Client: The target is a secondary thiamine-phosphate synthase enzyme from Acetobacteraceae: MKQHTHRLTLRTQGKGLVPITRPVLDWVSGTGIFTGLLTLWCPHTSCSLTVQENADSTVRADIAAFFETLVPEEHGRYQHSTEGPDDMPAHLRTMLTQSGLTIPVMDSGPVLGIWQGLYLFEHRRTPHRREIVLHLFGT

The starting nanobody, numbered sequentially, is: QVQLVESGGGLVQPRGSLRLSCAASGFTLSPYYMSWYRQAPGKEREMVSTINDDGNILNYSDSVKGRFTISRDNAKNTVYLHMNSLKPEDTAVYYCNAYTNGYRPWGQGTQVTVSS

A model of the two together, with the target as the first chain:
Amino acid sequence: MKQHTHRLTLRTQGKGLVPITRPVLDWVSGTGIFTGLLTLWCPHTSCSLTVQENADSTVRADIAAFFETLVPEEHGRYQHSTEGPDDMPAHLRTMLTQSGLTIPVMDSGPVLGIWQGLYLFEHRRTPHRREIVLHLFGT
Amino acid sequence: QVQLVESGGGLVQPRGSLRLSCAASGFTLSPYYMSWYRQAPGKEREMVSTINDDGNILNYSDSVKGRFTISRDNAKNTVYLHMNSLKPEDTAVYYCNAYTNGYRPWGQGTQVTVSS
Repeated sequence: MKQHTHRLTLRTQGKGLVPITRPVLDWVSGTGIFTGLLTLWCPHTSCSLTVQENADSTVRADIAAFFETLVPEEHGRYQHSTEGPDDMPAHLRTMLTQSGLTIPVMDSGPVLGIWQGLYLFEHRRTPHRREIVLHLFGT
Repeated sequence: QVQLVESGGGLVQPRGSLRLSCAASGFTLSPYYMSWYRQAPGKEREMVSTINDDGNILNYSDSVKGRFTISRDNAKNTVYLHMNSLKPEDTAVYYCNAYTNGYRPWGQGTQVTVSS
């Protein structure tokens, strides 16, 4: 059994789903692991991870619009308000989504369906430097 | 039928050279990550090299660095492994593999035997 770790760094440009499939595939393919388990971890409380349809951008747009309705940036709505109007909504959106993904690796690659893309879901309004931790364990 | 077919293996003397080919039929290689693996009898499968769909080489195993070169020719729907300075330790069945979302074909392998 072998283990590999990697820190993927990206700069987000505000709220939205940022595709990360390619850098993940490049890294996994370079490890030489044939069969294993891939874990992605978002060590932030204001962004998260998701697996979502990779073909139609309107799906991702509708997801973003849904969260604006579900967790609005309203003055006086949240007790925690000292770090800007998007801070508490970002924490809630992170709580409602995933901090980690676990993906089997088989035949030298992550088992993704043809329509599955990997995304970082940025919940803050302004650009942020984000890290995603990748851990791959296998043979 | 979708398949990968390896060729170019054989018996070679130490310090010799071989070129392995991996030809795709029934599908186009261009969107795929391509890898070479090898397996000697009684040993685990070992990654040799990986090249992504843009032609960037992602890895060589330490045991082959400086001696082997992976390349792809999308117009010929083929991936190559150029093996130089061959050693007895390189004796194995060599397999190619293609990867993209939803599909991971393997070839049947080609035998490389390096004898002194």

Consultant: All structures and binding changes here are computed predictions, unconfirmed by measurement.

Client: Good or bad for binding: the nanobody edits Y33G, Y99L and R104T?

Consultant: Very bad, by prediction. Binder Tyr33 normally hydrogen-bonds to target Asp26, while binder Tyr99 and Arg104 bond to the target's backbone. Losing these together probably explains why the variant has no reliable placement.

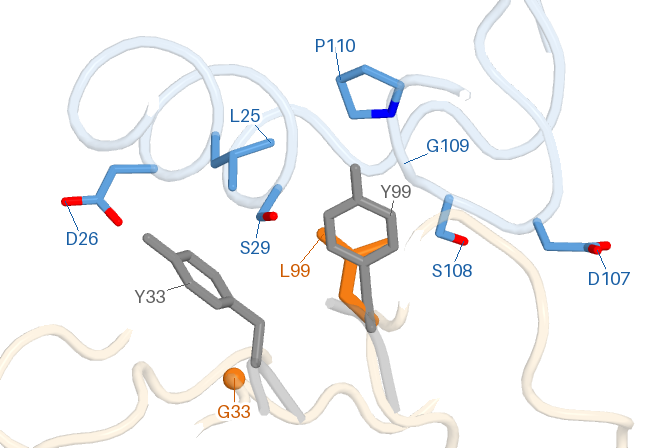
Y99L and Y33G overlaid on the earlier pose near target Asp26 and Pro110, with old side chains gray, new ones orange and target residues blue. The close-ups each come from a single predicted structure, whose polar contacts are dashed; the discussion ignores those that don't recur across predictions.

Client: Is D53N with N97L and Y99N a gain or a loss?

Consultant: A predicted loss. Binder Leu97 rests against target Asp107, and binder Asn99 finds new backbone hydrogen bonds. These apparently cannot replace the tyrosine's packing and binder Asp53's salt bridge to target Arg22.

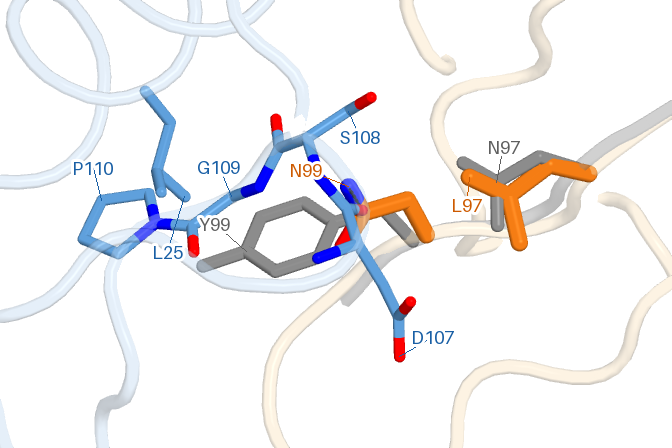
Y99N and N97L near target Leu25, Asp107 and Ser108.

Client: Is the Y33R, D53L, L58K variant worth pursuing?

Consultant: No, it should bind far worse, and no convincing complex emerges. Positive charges might seem suited to target Asp26, but they replace the residues packed against it, and leucine cannot form a salt bridge.

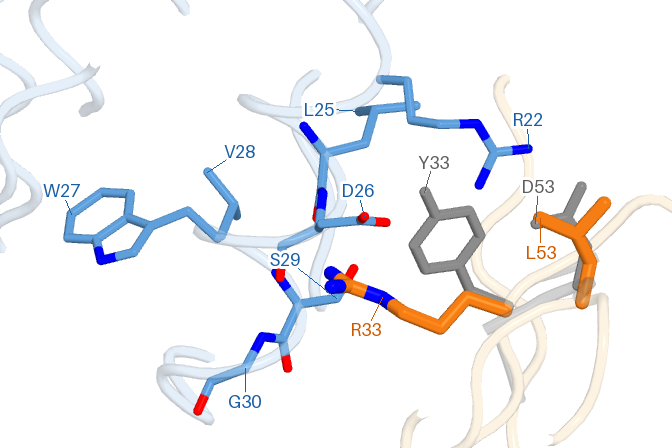
Y33R and D53L overlaid near target Arg22 and Asp26.

Client: Should I expect N52D, D54E and L58N to leave binding intact?

Consultant: Expect a large change for the worse, with uncertain docking. Added negative charge near target Asp26 may repel, and the longer glutamate may misalign the bridge to target Arg22.

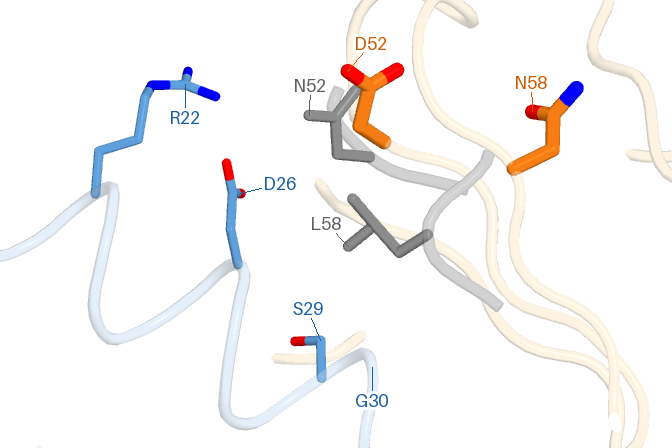
L58N and N52D overlaid near target Arg22 and Asp26.

Client: Do N97F, Y99F and R104Y compromise recognition?

Consultant: Yes, severely in the model, which cannot place the variant. Removing binder Tyr99's hydroxyl and Arg104's guanidinium probably sacrifices their hydrogen bonds to target Pro110's backbone.

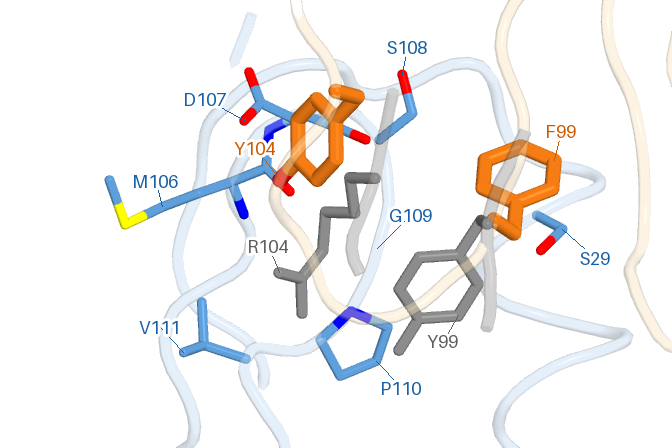
R104Y and Y99F overlaid near target Met106 and Pro110.

Client: Do Y33V, D53N and Y99R weaken the interaction?

Consultant: Yes, predicted binding falls sharply, with no dependable arrangement. Both aromatic rings against target Leu25 disappear, along with a charge facing target Arg22.

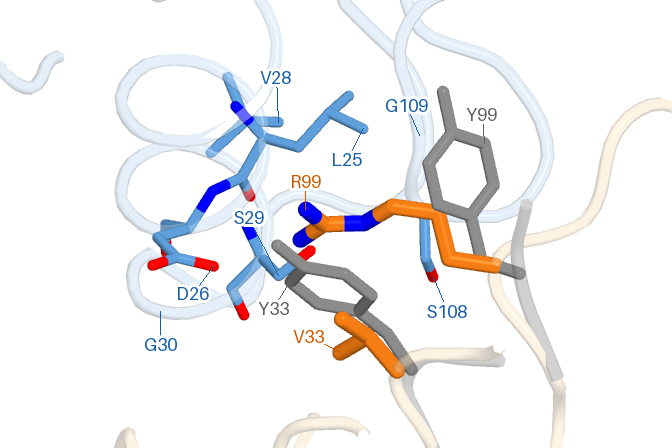
Y99R and Y33V overlaid near target Leu25 and Asp26.

Client: Good or bad: N52H with N101F?

Consultant: Very bad, computationally, and the geometry is unclear. Binder Asn101 hydrogen-bonds to the backbone of target Gly113 and Gln116, which a phenyl ring cannot do, though the histidine may also contribute.

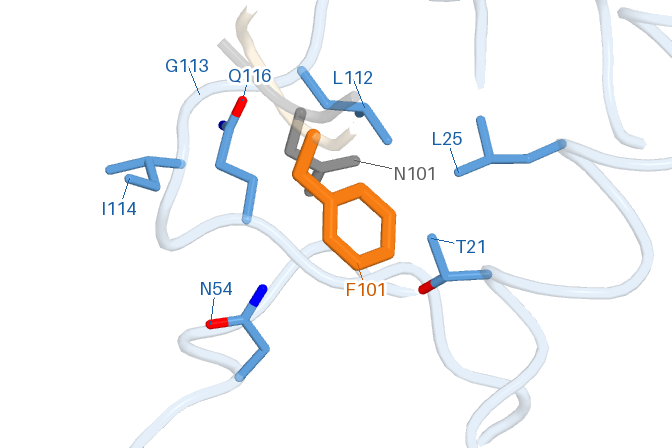
N101F near target Leu112, Gly113 and Gln116.

Client: Gain or loss with Y33F, D53L and G102K?

Consultant: A large predicted loss, without a trustworthy fit. The edits remove a hydroxyl near target Asp26 and a bridge to target Arg22. Lysine may also disturb binder Gly102's backbone bond to target Leu112.

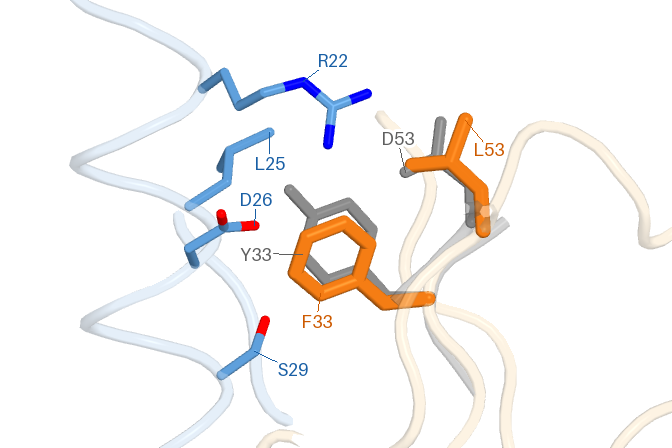
Y33F and D53L overlaid near target Arg22 and Asp26.

Client: Is T50V with L58Y and R104G worth pursuing?

Consultant: No, expect far weaker binding and no settled position. Glycine gives up binder Arg104's reach to target Met106 and Pro110, and tyrosine may crowd target Asp26.

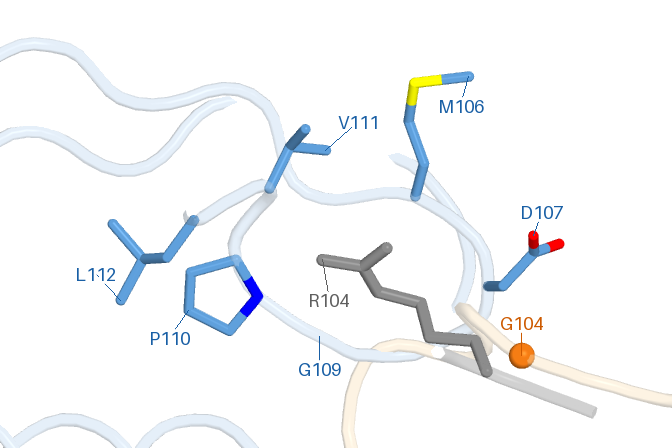
R104G overlaid near target Met106, Asp107 and Pro110.

Client: Would L58V, G102F and R104K change binding?

Consultant: Yes, much for the worse, with no credible complex predicted. Lysine keeps the charge but offers fewer hydrogen-bonding options than arginine, and phenylalanine may strain the binder loop beside target Leu112.

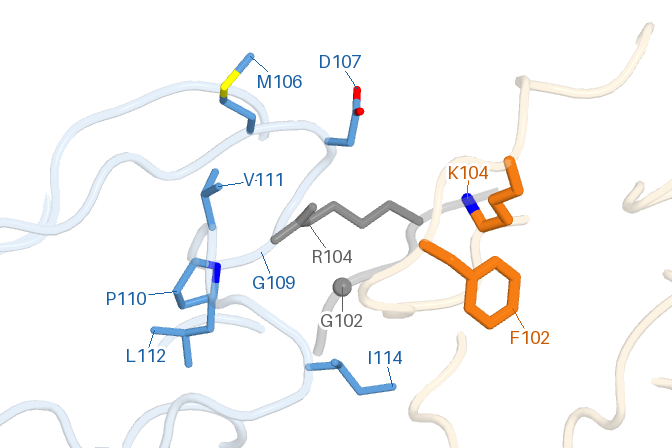
R104K and G102F overlaid near target Pro110 and Leu112.

Client: Do T50V, Y99I and G102N compromise recognition?

Consultant: No, predicted recognition improves, and this replaces the start as the working design. Binder Val50 sits against target Ser29, which threonine only grazed. Binder Ile99 meets target Ser29 and Ser108 instead of Leu25, Gly109 and Pro110, and binder Asn97 gains a bond to target Asp107's backbone.

Meanwhile, binder position 102 loses its bond to target Leu112, and binder Asn101 its bond to target Gln116. Snugger packing around Ser29 may outweigh those losses, but no edit is isolated.

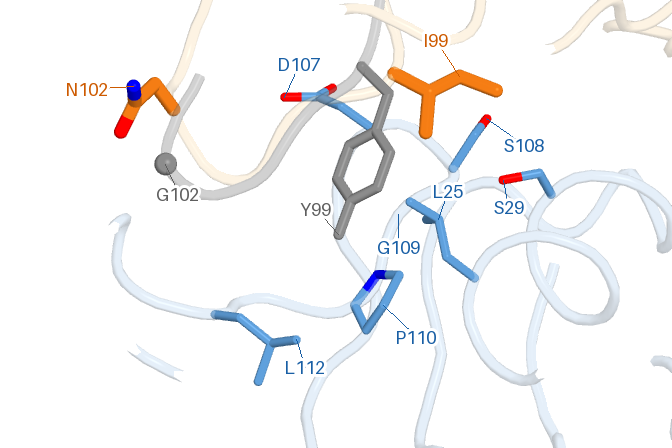
Y99I and G102N near target Ser29, Ser108 and Leu112.

Client: Do Y33G, N59R and I99L weaken the interaction?

Consultant: Yes, greatly in the prediction, leaving placement uncertain. Glycine strips binder Tyr33's ring from target Leu25 and Asp26, and leucine's branching may suit the target serines less well.

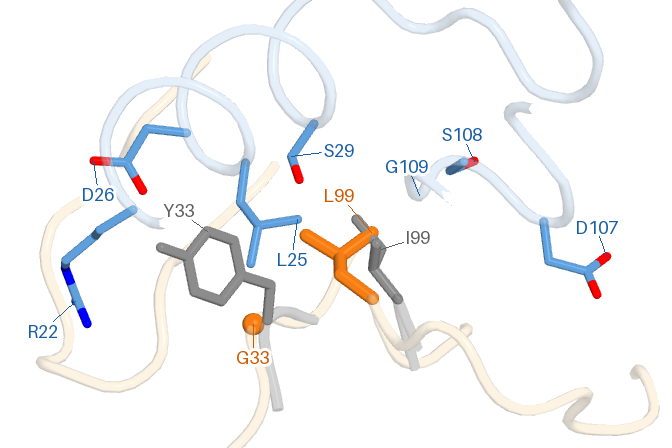
I99L and Y33G overlaid near target Asp26, Ser29 and Ser108.

Client: Good or bad: N59R with N97G?

Consultant: Good, by prediction, and both join the working design. Where binder Asn59 touched only target Gly30, arginine lies along Gly30, Thr31 and Gly32, shifting the hydrogen bond to Thr31's backbone. Its length plausibly suits this exposed stretch. Binder Gly97 gives up the bond to target Asp107, while binder Met47 gains contact with target Phe34. Either edit could be responsible.

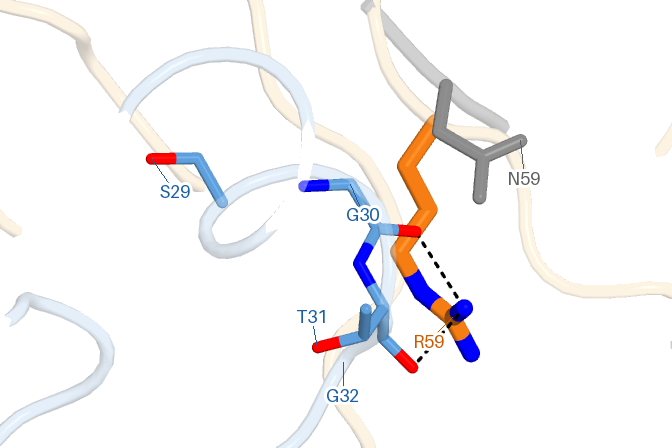
N59R near target Gly30, Thr31 and Gly32.

Client: Is L58I with R59N a gain or a loss?

Consultant: A large computed loss, with no clear docking. Shortening binder Arg59 probably forfeits its reach. Yet earlier designs tolerate asparagine there, so isoleucine beside target Asp26 may matter too.

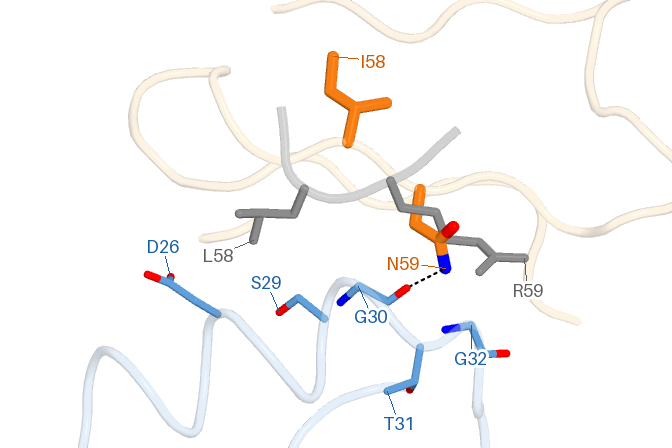
R59N and L58I near target Asp26, Gly30 and Thr31.

Client: Is N52S with L58V worth pursuing?

Consultant: No, modelled binding is far worse and the fit unresolved. Binder Asn52 only brushes the target, while binder Leu58 leans on target Asp26, which valine may be too short to reach.

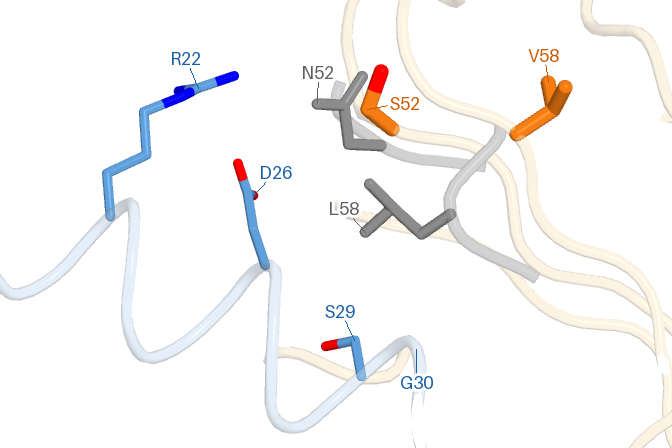
L58V and N52S overlaid near target Arg22 and Asp26.

Client: Should D53E and R59E leave binding intact?

Consultant: No, expect a steep decline and no secure placement. Reversing binder Arg59's charge may spoil its bond to target Thr31, and lengthening binder Asp53 may distort its salt bridge.

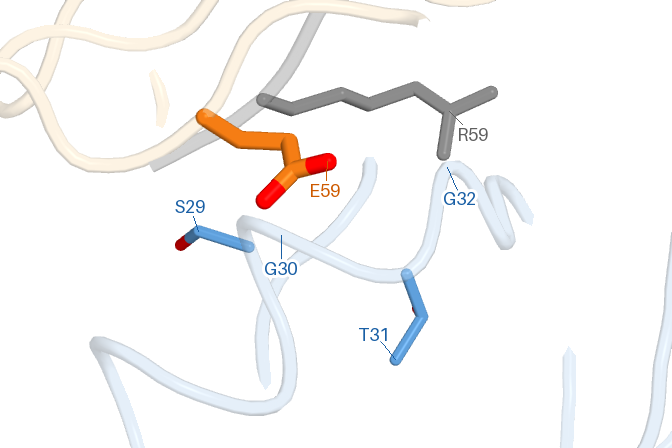
R59E near target Gly30, Thr31 and Gly32.

Client: Do R59E and N101G compromise recognition?

Consultant: Yes, badly, and the predicted complex is unreliable. Glutamate cannot donate hydrogen bonds as arginine does, and glycine removes the side chain touching target Leu112.

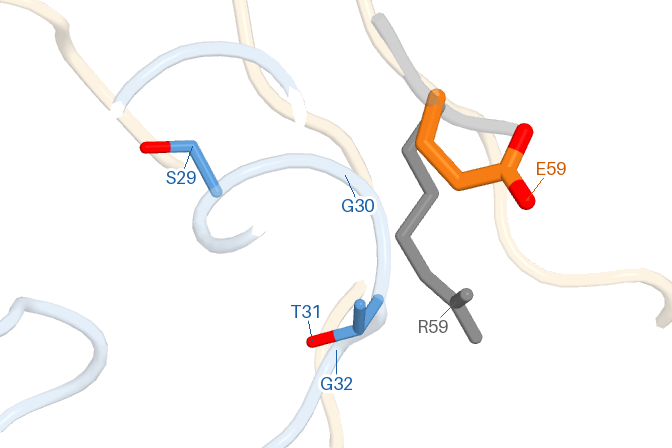
R59E beside target Ser29 through Gly32.

Client: Do N52G and N101M weaken the interaction?

Consultant: Yes, the predicted weakening is large. Neither new residue holds a contact, so position 101 releases target Leu112. Binder Thr100 meets target Leu25, but binder Met47 and Val50 lose their packing, suggesting a wider shift.

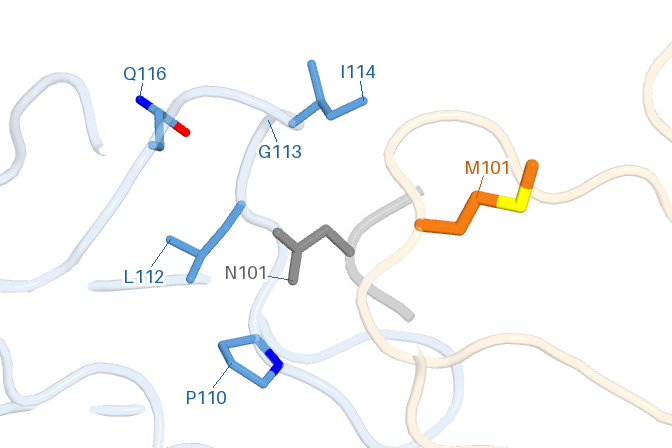
N101M near target Leu112 and Ile114.

Client: Which design comes out best?

Consultant: The one carrying T50V, N59R, N97G, Y99I and G102N. It is predicted to bind far better than the start, with moderate confidence in its interface: QVQLVESGGGLVQPRGSLRLSCAASGFTLSPYYMSWYRQAPGKEREMVSVINDDGNILRYSDSVKGRFTISRDNAKNTVYLHMNSLKPEDTAVYYCGAITNNYRPWGQGTQVTVSS

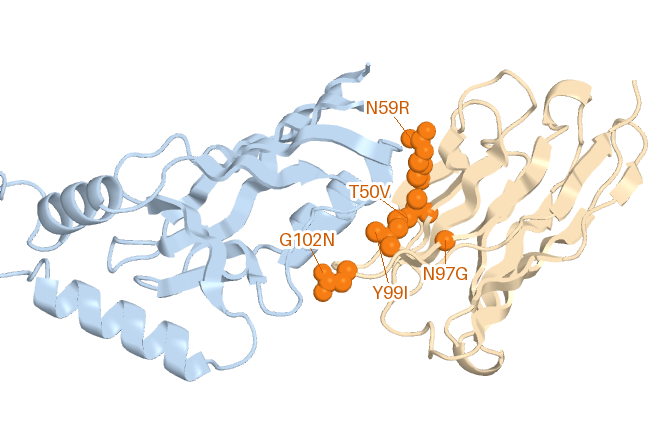
The final complex, with the target pale blue, the binder pale orange and changed side chains as orange spheres.

Client: What does this target want from a binder?

Consultant: Along the target's helix, the predictions favor binder aspartates at 53 and 54 for Arg22, Tyr33 for Leu25 and Asp26, and Leu58 for Asp26. They favor branched hydrophobic binder residues, Val50 and Ile99, against target Ser29 and Ser108, and a long hydrogen-bond donor, Arg59, along target Gly30 to Gly32. Binder Tyr37, Arg45 and Met47 surround target Phe34, binder Arg104 and Trp106 meet target Asp107, and binder Asn101 touches target Leu112.

They disfavor glutamate at binder position 59 and replacing binder Tyr33, Asn52, Asp53, Leu58, Asn101 or Arg104. Since every variant combines edits, these preferences remain inferences.